Scientist: The target is a bacterial methylated-DNA--[protein]-cysteine S-methyltransferase: MRAVGSKFAKPMTYCLFDTAFGVCGIAWREADGADAVPAVTRFQLPEATAAETESTLAELTRAEGAAAPPPVIAEVIEKIRRHFRGDLQDFSEVRVEPEGAGPFALAVYAAARNIPAGQVRSYGELARVLKRPAAARAVGQALGRNPVPLIIPCHRILGASGKLGGFSAHGGIATKARMLQIEGVVPGASGS

The starting minibinder is: MRRRLPEAEFRRLERHFMPILDRVFGGEGGMFGLLAEMRKMAPEERERFAQVLDQYLRRRAAQ

Modelled complex:
């Protein structure tokens, strides 16, 4: 179904950049007018090669090509680089516009963004924060569709008792473990 | 990271990491157990382990 509105009419742009995790990609929608701030619409964790990362990101964004990031996005890129080097960053101020997310998913993402690096929560805990205690499965589904991983920290939500089969988001269990490792997560990191 | 390791390399690395895979998947440690094993590794070894783990899990899911 076609959407009507200014965001439908304005294309997304992206670029690739090196990190300690490999070549990542970031996509944004340009600001309308002098006072608007570009918003991150996607973050792509590395595929096997830079070319594959770009192909995936270009397909997902439908962008016509890569472009140099504006200063606000360049700053986000540098924060990501620092974070993946173990110089942990706070992404709570980064403007995001997750493509295709409905109201429930947006609420899930906002709640996830309150979890600081080094801490984790369960899907049930997040559901309770949302005042939807029976919705842990739906929370997991929304997190699995997260278009802006890391900035929306879906990797910080684990299944009950940390079970390995409870995470299906970007890059699978290995990627999730790598991200938690650089954030220093240890037993007892579950915040209350 | 989505690309698979060549078969011979995967088998060699799988054998190398088998004691860790056995502890993680044979025990009740889950993600925290996995993270504890990864903390013991040098950064380069950790990267190789992540590739093996991803491919190992995909193969198990396909059976």
């Amino acid at each position: 179904m076609r959407a009507v509105g200014s965001k439908f009419a304005k294309p997304m742009t992206y670029c690739l950049f090196d990190t300690a995790f490999g070549v990542c990609g970031i996509a944004w929608r340009e600001a309308d007018g002098a006072d608007a701030v570009p918003a991150v619409t996607r973050f792509q964790l590395p595929e096997a090669t830079a070319a594959e990362t770009e192909s995936t990101l270009a397909e997902l964004t439908r962008a016509e090509g890569a472009a140099a990031p504006p200063p606000v996005i360049a700053e986000v890129i540098e924060k990501i680089r620092r974070h993946f080097r173990g110089d942990l960053q706070d992404f709570s101020e980064v403007r995001v516009e997750p493509e295709g997310a409905g109201p429930f998913a947006l609420a899930v993402y906002a709640a996830a963004r309150n979890i600081p690096a080094g801490q984790v929560r369960s899907y049930g805990e997040l559901a309770r924060v949302l005042k939807r205690p029976a919705a842990a499965r739906a929370v997991g589904q929304a997190l699995g569709r997260n278009p802006v991983p890391l900035i929306i920290p879906c990797h910080r939500i684990l299944g009950a008792s940390g079970k390995l089969g409870g995470f299906s988001a970007h890059g699978g269990i290995a990627t999730k473990a790598r991200m938690l490792q650089i954030e220093g997560v240890v037993p007892g990191a579950s915040g209350s | 990271m989505r690309r698979r390791l060549p078969e011979a390399e995967f088998r060699r690395l799988e054998r190398h990491f088998m004691p860790i895979l056995d502890r993680v998947f044979g025990g009740e440690g889950g993600m925290f157990g996995l993270l504890a094993e990864m903390r013991k590794m040098a950064p380069e070894e950790r990267e190789r382990f992540a590739q093996v783990l991803d491919q190992y899990l995909r193969r198990r899911a396909a059976q």

Every structure and every effect on binding here is computed rather than measured, reflecting how a prediction rates the interface.

What happens with V to I at position 24 and G to Y at position 30 of the binder?

Colleague: The predicted effect is negative, so the starting design stays. V24, in the first helix, grazes the target's L164, while I24 has no lasting contact. In the loop, G30 only brushes target G162 and L164, whereas Y30 rests against L164. Farther away, the binder's D54 gains a hydrogen bond to the backbone of target A174, but its R46 and A50 lose their packing on target Q181 and R178. Neither replacement can be blamed alone.

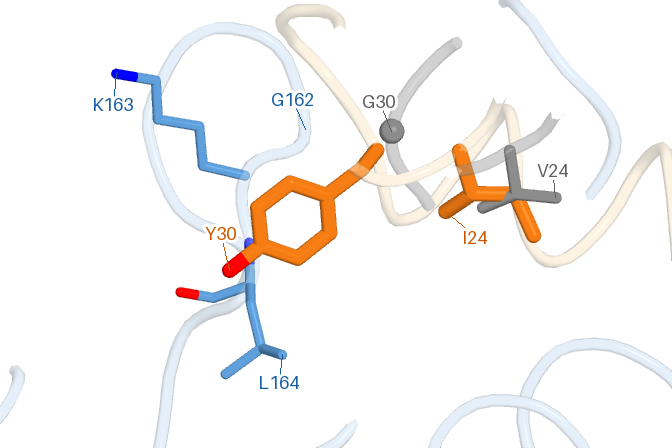
V to I at position 24 and G to Y at position 30, with old side chains gray, new ones orange, and target G162, K163 and L164 blue. In every panel, a dashed line is a polar contact in that particular model; a bond that most other predictions lack is treated as absent in the text.

Scientist: What about M to P at position 31?

Colleague: That scores far below the start. M31, in the second helix, nestles among the target's L158, L164, K176, A177 and L180, and its backbone hydrogen bonds to that of target G162. With proline, the binder cannot be placed reliably. Proline lacks both methionine's reach and a backbone amide hydrogen, which may explain the loss.

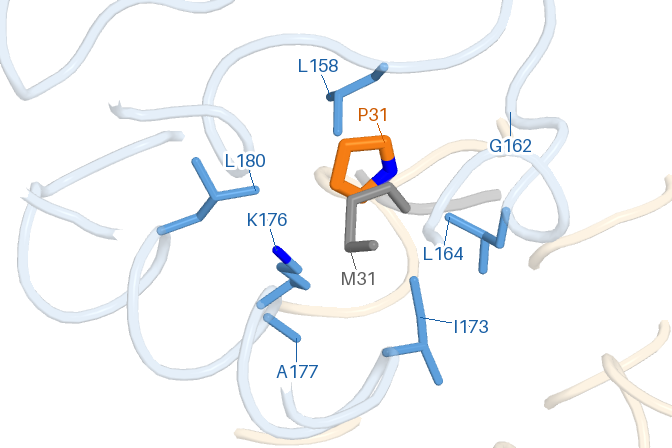
M to P at position 31, with target L158, G162, L164, K176, A177 and L180.

Scientist: And A to L at position 50?

Colleague: It brings a large predicted gain and becomes the best design so far. Both side chains lean from the third helix onto the target's R178, but leucine probably covers more of that arginine's hydrocarbon stem. The binder's R39 also gains a hydrogen bond to the backbone of target V185, while its M38 no longer packs against R178.

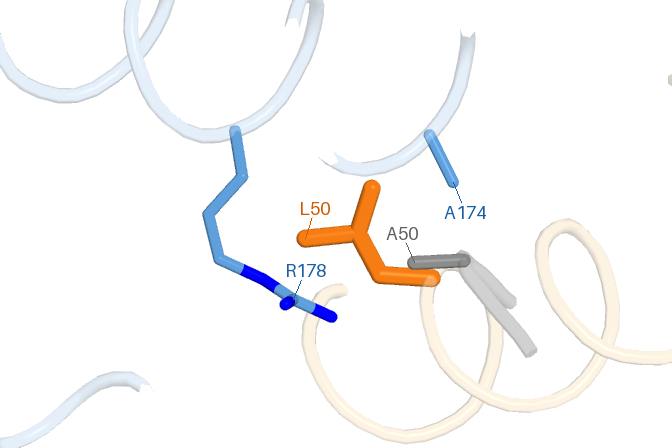
A to L at position 50, beside target A174 and R178.

Scientist: With L50 kept, how do F to L at position 32 and R to A at position 39 fare?

Colleague: The prediction is essentially unchanged, and neither is carried forward. In the second helix, F32 meets the target's L158, G162, V186 and P187, while L32 keeps only L158. A39 gives up the hydrogen bond to target V185. The binder's A36 now touches target P187, which might compensate, but the contacts don't fully explain this tolerance.

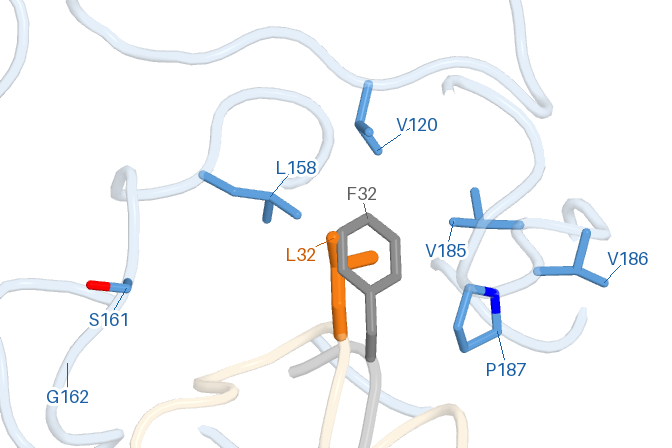
F to L at position 32, with target L158, G162, V186 and P187.

Scientist: What does L to Y at position 34 do?

Colleague: It underperforms the best design so far by a wide margin in silico. L34, in the second helix, sits against target A177. Y34 meets target L164 instead, and the binder's F25 loses its own contact with L164. The larger ring may be crowding out a neighbour.

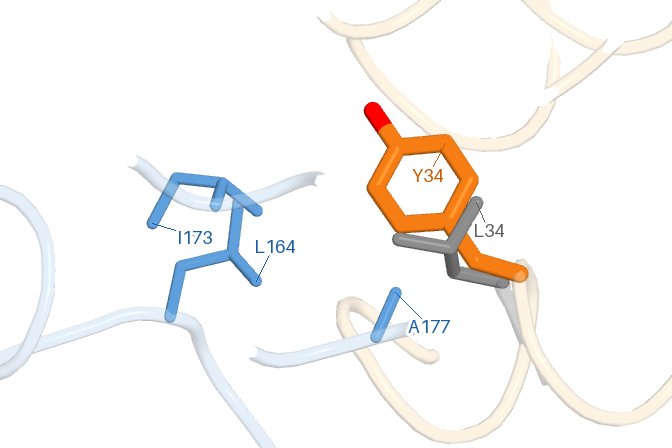
L to Y at position 34, near target L164, I173 and A177.

Scientist: How about L to K at position 50?

Colleague: The predicted effect is strongly negative. Leucine lies along target R178, whereas the lysine variant has no dependable modelled arrangement. Putting a positive charge beside that arginine is a plausible cause.

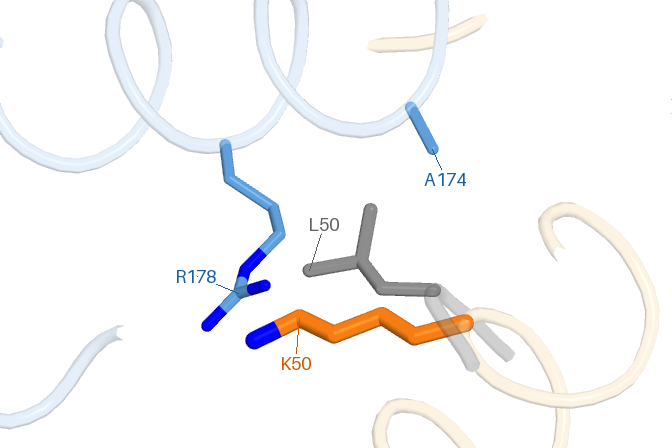
L to K at position 50, beside target A174 and R178.

Scientist: And M to F at position 38?

Colleague: A large predicted loss follows. Both residues reach from the second helix to target A177 and Q181, although the binder's R46 loses its contact with Q181. So small a change hardly explains the result; perhaps a rigid ring fits less well than flexible methionine.

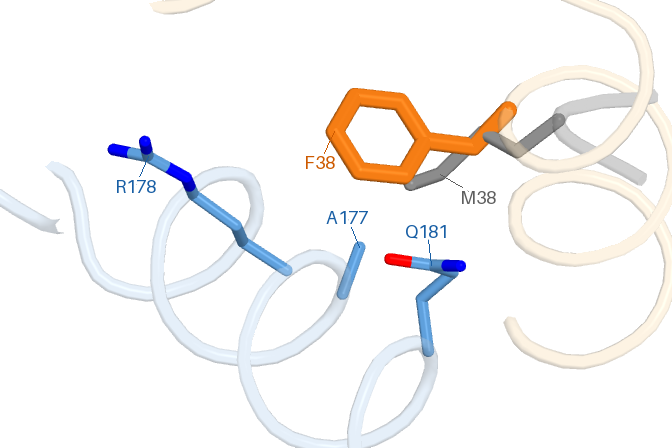
M to F at position 38, with target A177, R178 and Q181.

Scientist: Suppose a variant combines M to H at position 31 with L to Y at position 50?

Colleague: It scores far below the best design so far. H31 keeps the backbone hydrogen bond to target G162 and the contacts with L158, L164 and K176, but misses the target's A177 and L180. Y50 still lies on target R178, and the binder's R39 loses its bond to target V185. Shorter, more polar histidine may underfill methionine's site, though the two replacements cannot be separated.

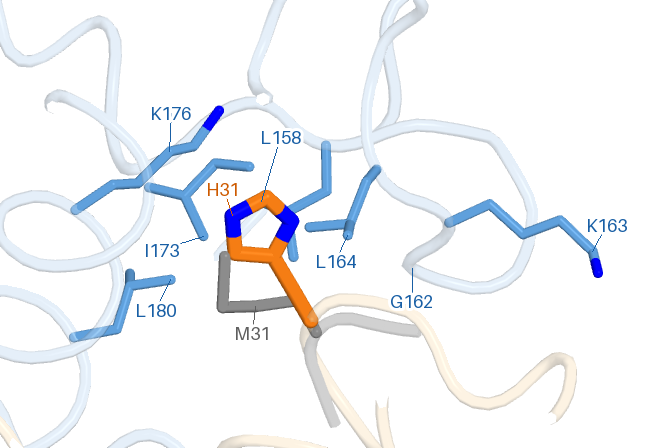
M to H at position 31, with target L158, G162, L164, K176 and L180.

Scientist: What about R to F at position 3 with G to L at position 29?

Colleague: The predicted effect is positive, and both join L50 in the best design so far. These loop residues make only glancing contacts: R3 skims target A48, F3 skims target R178, and L29 just reaches target L164, where glycine has no steady partner. The binder's M1 now packs against target P46 and T175, with a backbone hydrogen bond to T175, and its R2 is no longer near the like charge of R178. A better seated N-terminus may be responsible, but the credit belongs to the pair.

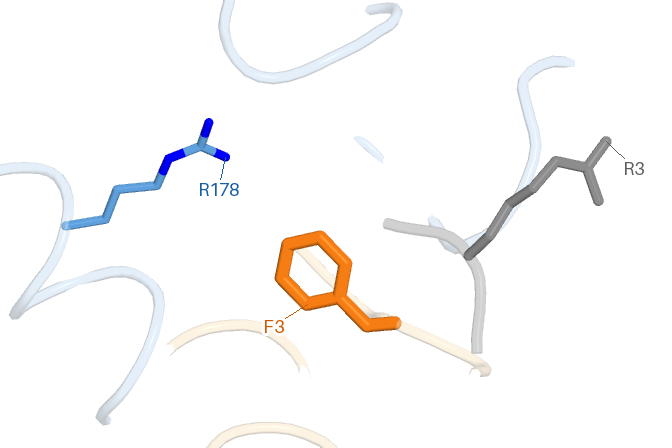
R to F at position 3, near target R178, with the earlier binder overlaid on the new pose.

Scientist: How do M to N at position 1 and L to E at position 50 compare with that?

Colleague: Together they give a large predicted loss. M1 contacts the target's F21, P46, T175 and R178, whereas N1 merely brushes target A48, and the binder's R2 and R4 lose contacts too. E50 forms a salt bridge with target R178 but drops leucine's contact with target A174. Either replacement could be at fault; the salt bridge is not enough to carry the pair.

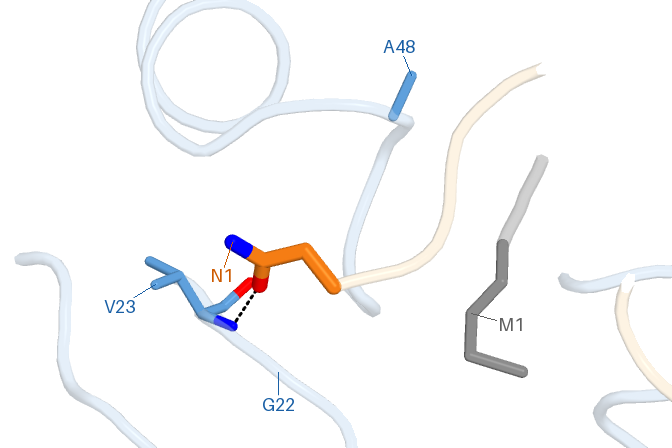
M to N at position 1, with target G22, V23 and A48 and the earlier binder overlaid on the new pose.

Scientist: And L to K at position 53?

Colleague: That variant heavily underperforms in silico. L53, in the third helix, covers target A174, and with lysine no trustworthy placement emerges. This small nonpolar patch probably offers a charged group nothing in return for shedding its water.

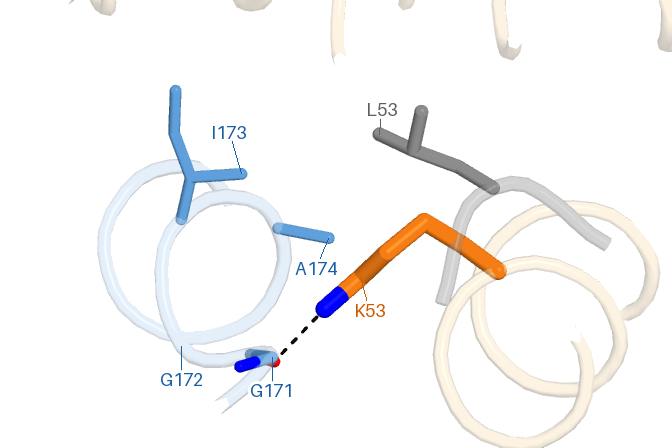
L to K at position 53, with target G171, G172, I173 and A174.

Scientist: What happens with L to E at position 57?

Colleague: It scores above the best design so far and takes its place. L57, further along the third helix, packs against target I173. Glutamate keeps that contact and adds a hydrogen bond to the backbone of I173, plausibly because amide groups near the start of a target helix are free to meet a carboxylate. The binder's N-terminus also shifts: M1 takes over R2's backbone bond to target P46 while losing some packing, and R2 bonds to the backbone of target S168.

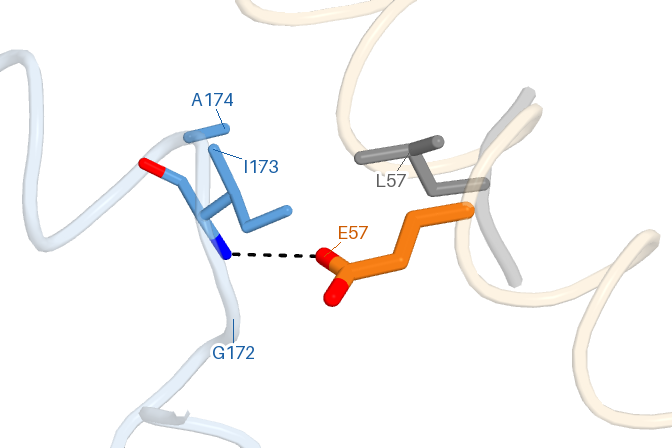
L to E at position 57, beside target G172, I173 and A174.

Scientist: With E57 in place, what about L to Q at position 29?

Colleague: The predicted effect is sharply negative. L29 touches target L164 only lightly, yet glutamine leaves the binder's placement uncertain. That faint contact doesn't account for so large a loss, though a nonpolar residue may help organise the loop.

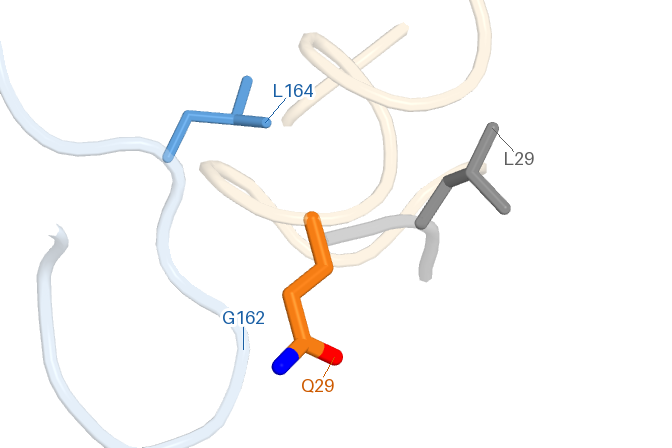
L to Q at position 29, near target G162 and L164, with the variant overlaid on the earlier pose.

Scientist: How does L to I at position 34 fare?

Colleague: It scores about level, so leucine stays. In this design L34 only grazes the target's L164, I173 and A177, while I34 settles against L164. A similarly sized aliphatic side chain seems acceptable here, unlike tyrosine.

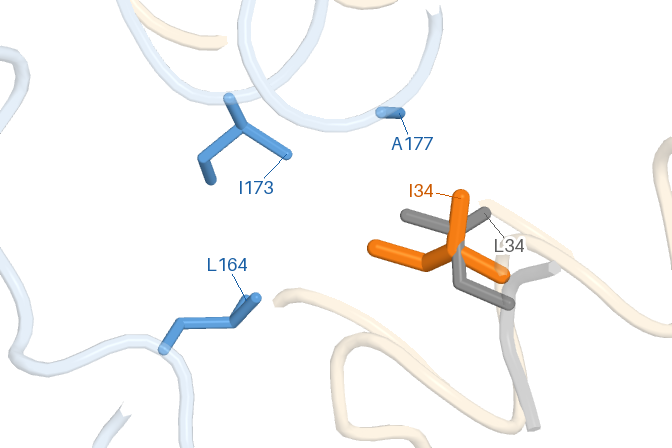
L to I at position 34, near target L164, I173 and A177.

Scientist: And G to M at position 30?

Colleague: It scores far below the best design so far. G30 lies lightly against target G162 and L164, and the methionine variant has no reliable predicted position. The loop may need glycine's small size or backbone freedom. That fits the loss with tyrosine here, although that variant carries a second replacement.

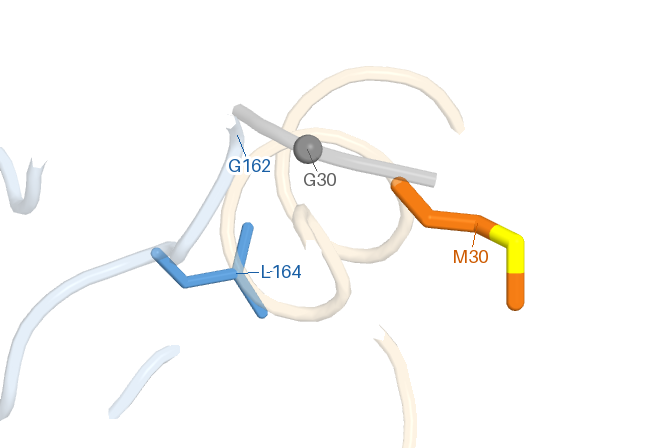
G to M at position 30, near target G162 and L164, with the variant overlaid on the earlier pose.

Scientist: Which design is best overall?

Colleague: The one combining R to F at position 3, G to L at position 29, A to L at position 50 and L to E at position 57. It scores far above the start, with a confidently predicted interface: MRFRLPEAEFRRLERHFMPILDRVFGGELGMFGLLAEMRKMAPEERERFLQVLDQYERRRAAQ

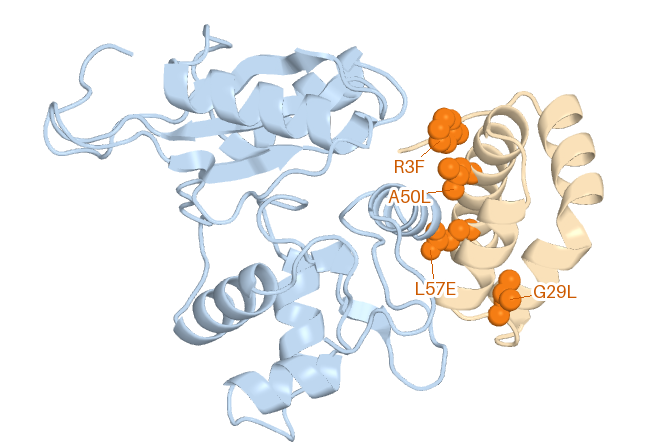
The whole final complex, with the target pale blue, the binder pale orange and side chains that differ from the start as orange spheres.

Scientist: So what does this target want from a binder?

Colleague: The predictions favor a nonpolar core with polar contacts around it. The binder's M31, L35 and M38 cover the target surface formed by L158, L164, A177, L180 and Q181, with methionine preferred over the alternatives tried at 31 and 38. Leucines at binder positions 50 and 53 cover target I173, A174 and R178, and glutamate at 57 reaches the backbone of I173. The binder's M1 and R2 lie along the target's P46 to A48 loop, though no variant isolates their contribution. In the binder's own loop, leucine at 29 and glycine at 30 are favored.

There is some latitude for isoleucine at binder position 34, and for leucine at 32 paired with alanine at 39. The predictions argue against proline at 31, aromatic rings at 34 or 38, lysine at 50 or 53, glutamine at 29 and a bulky side chain at 30.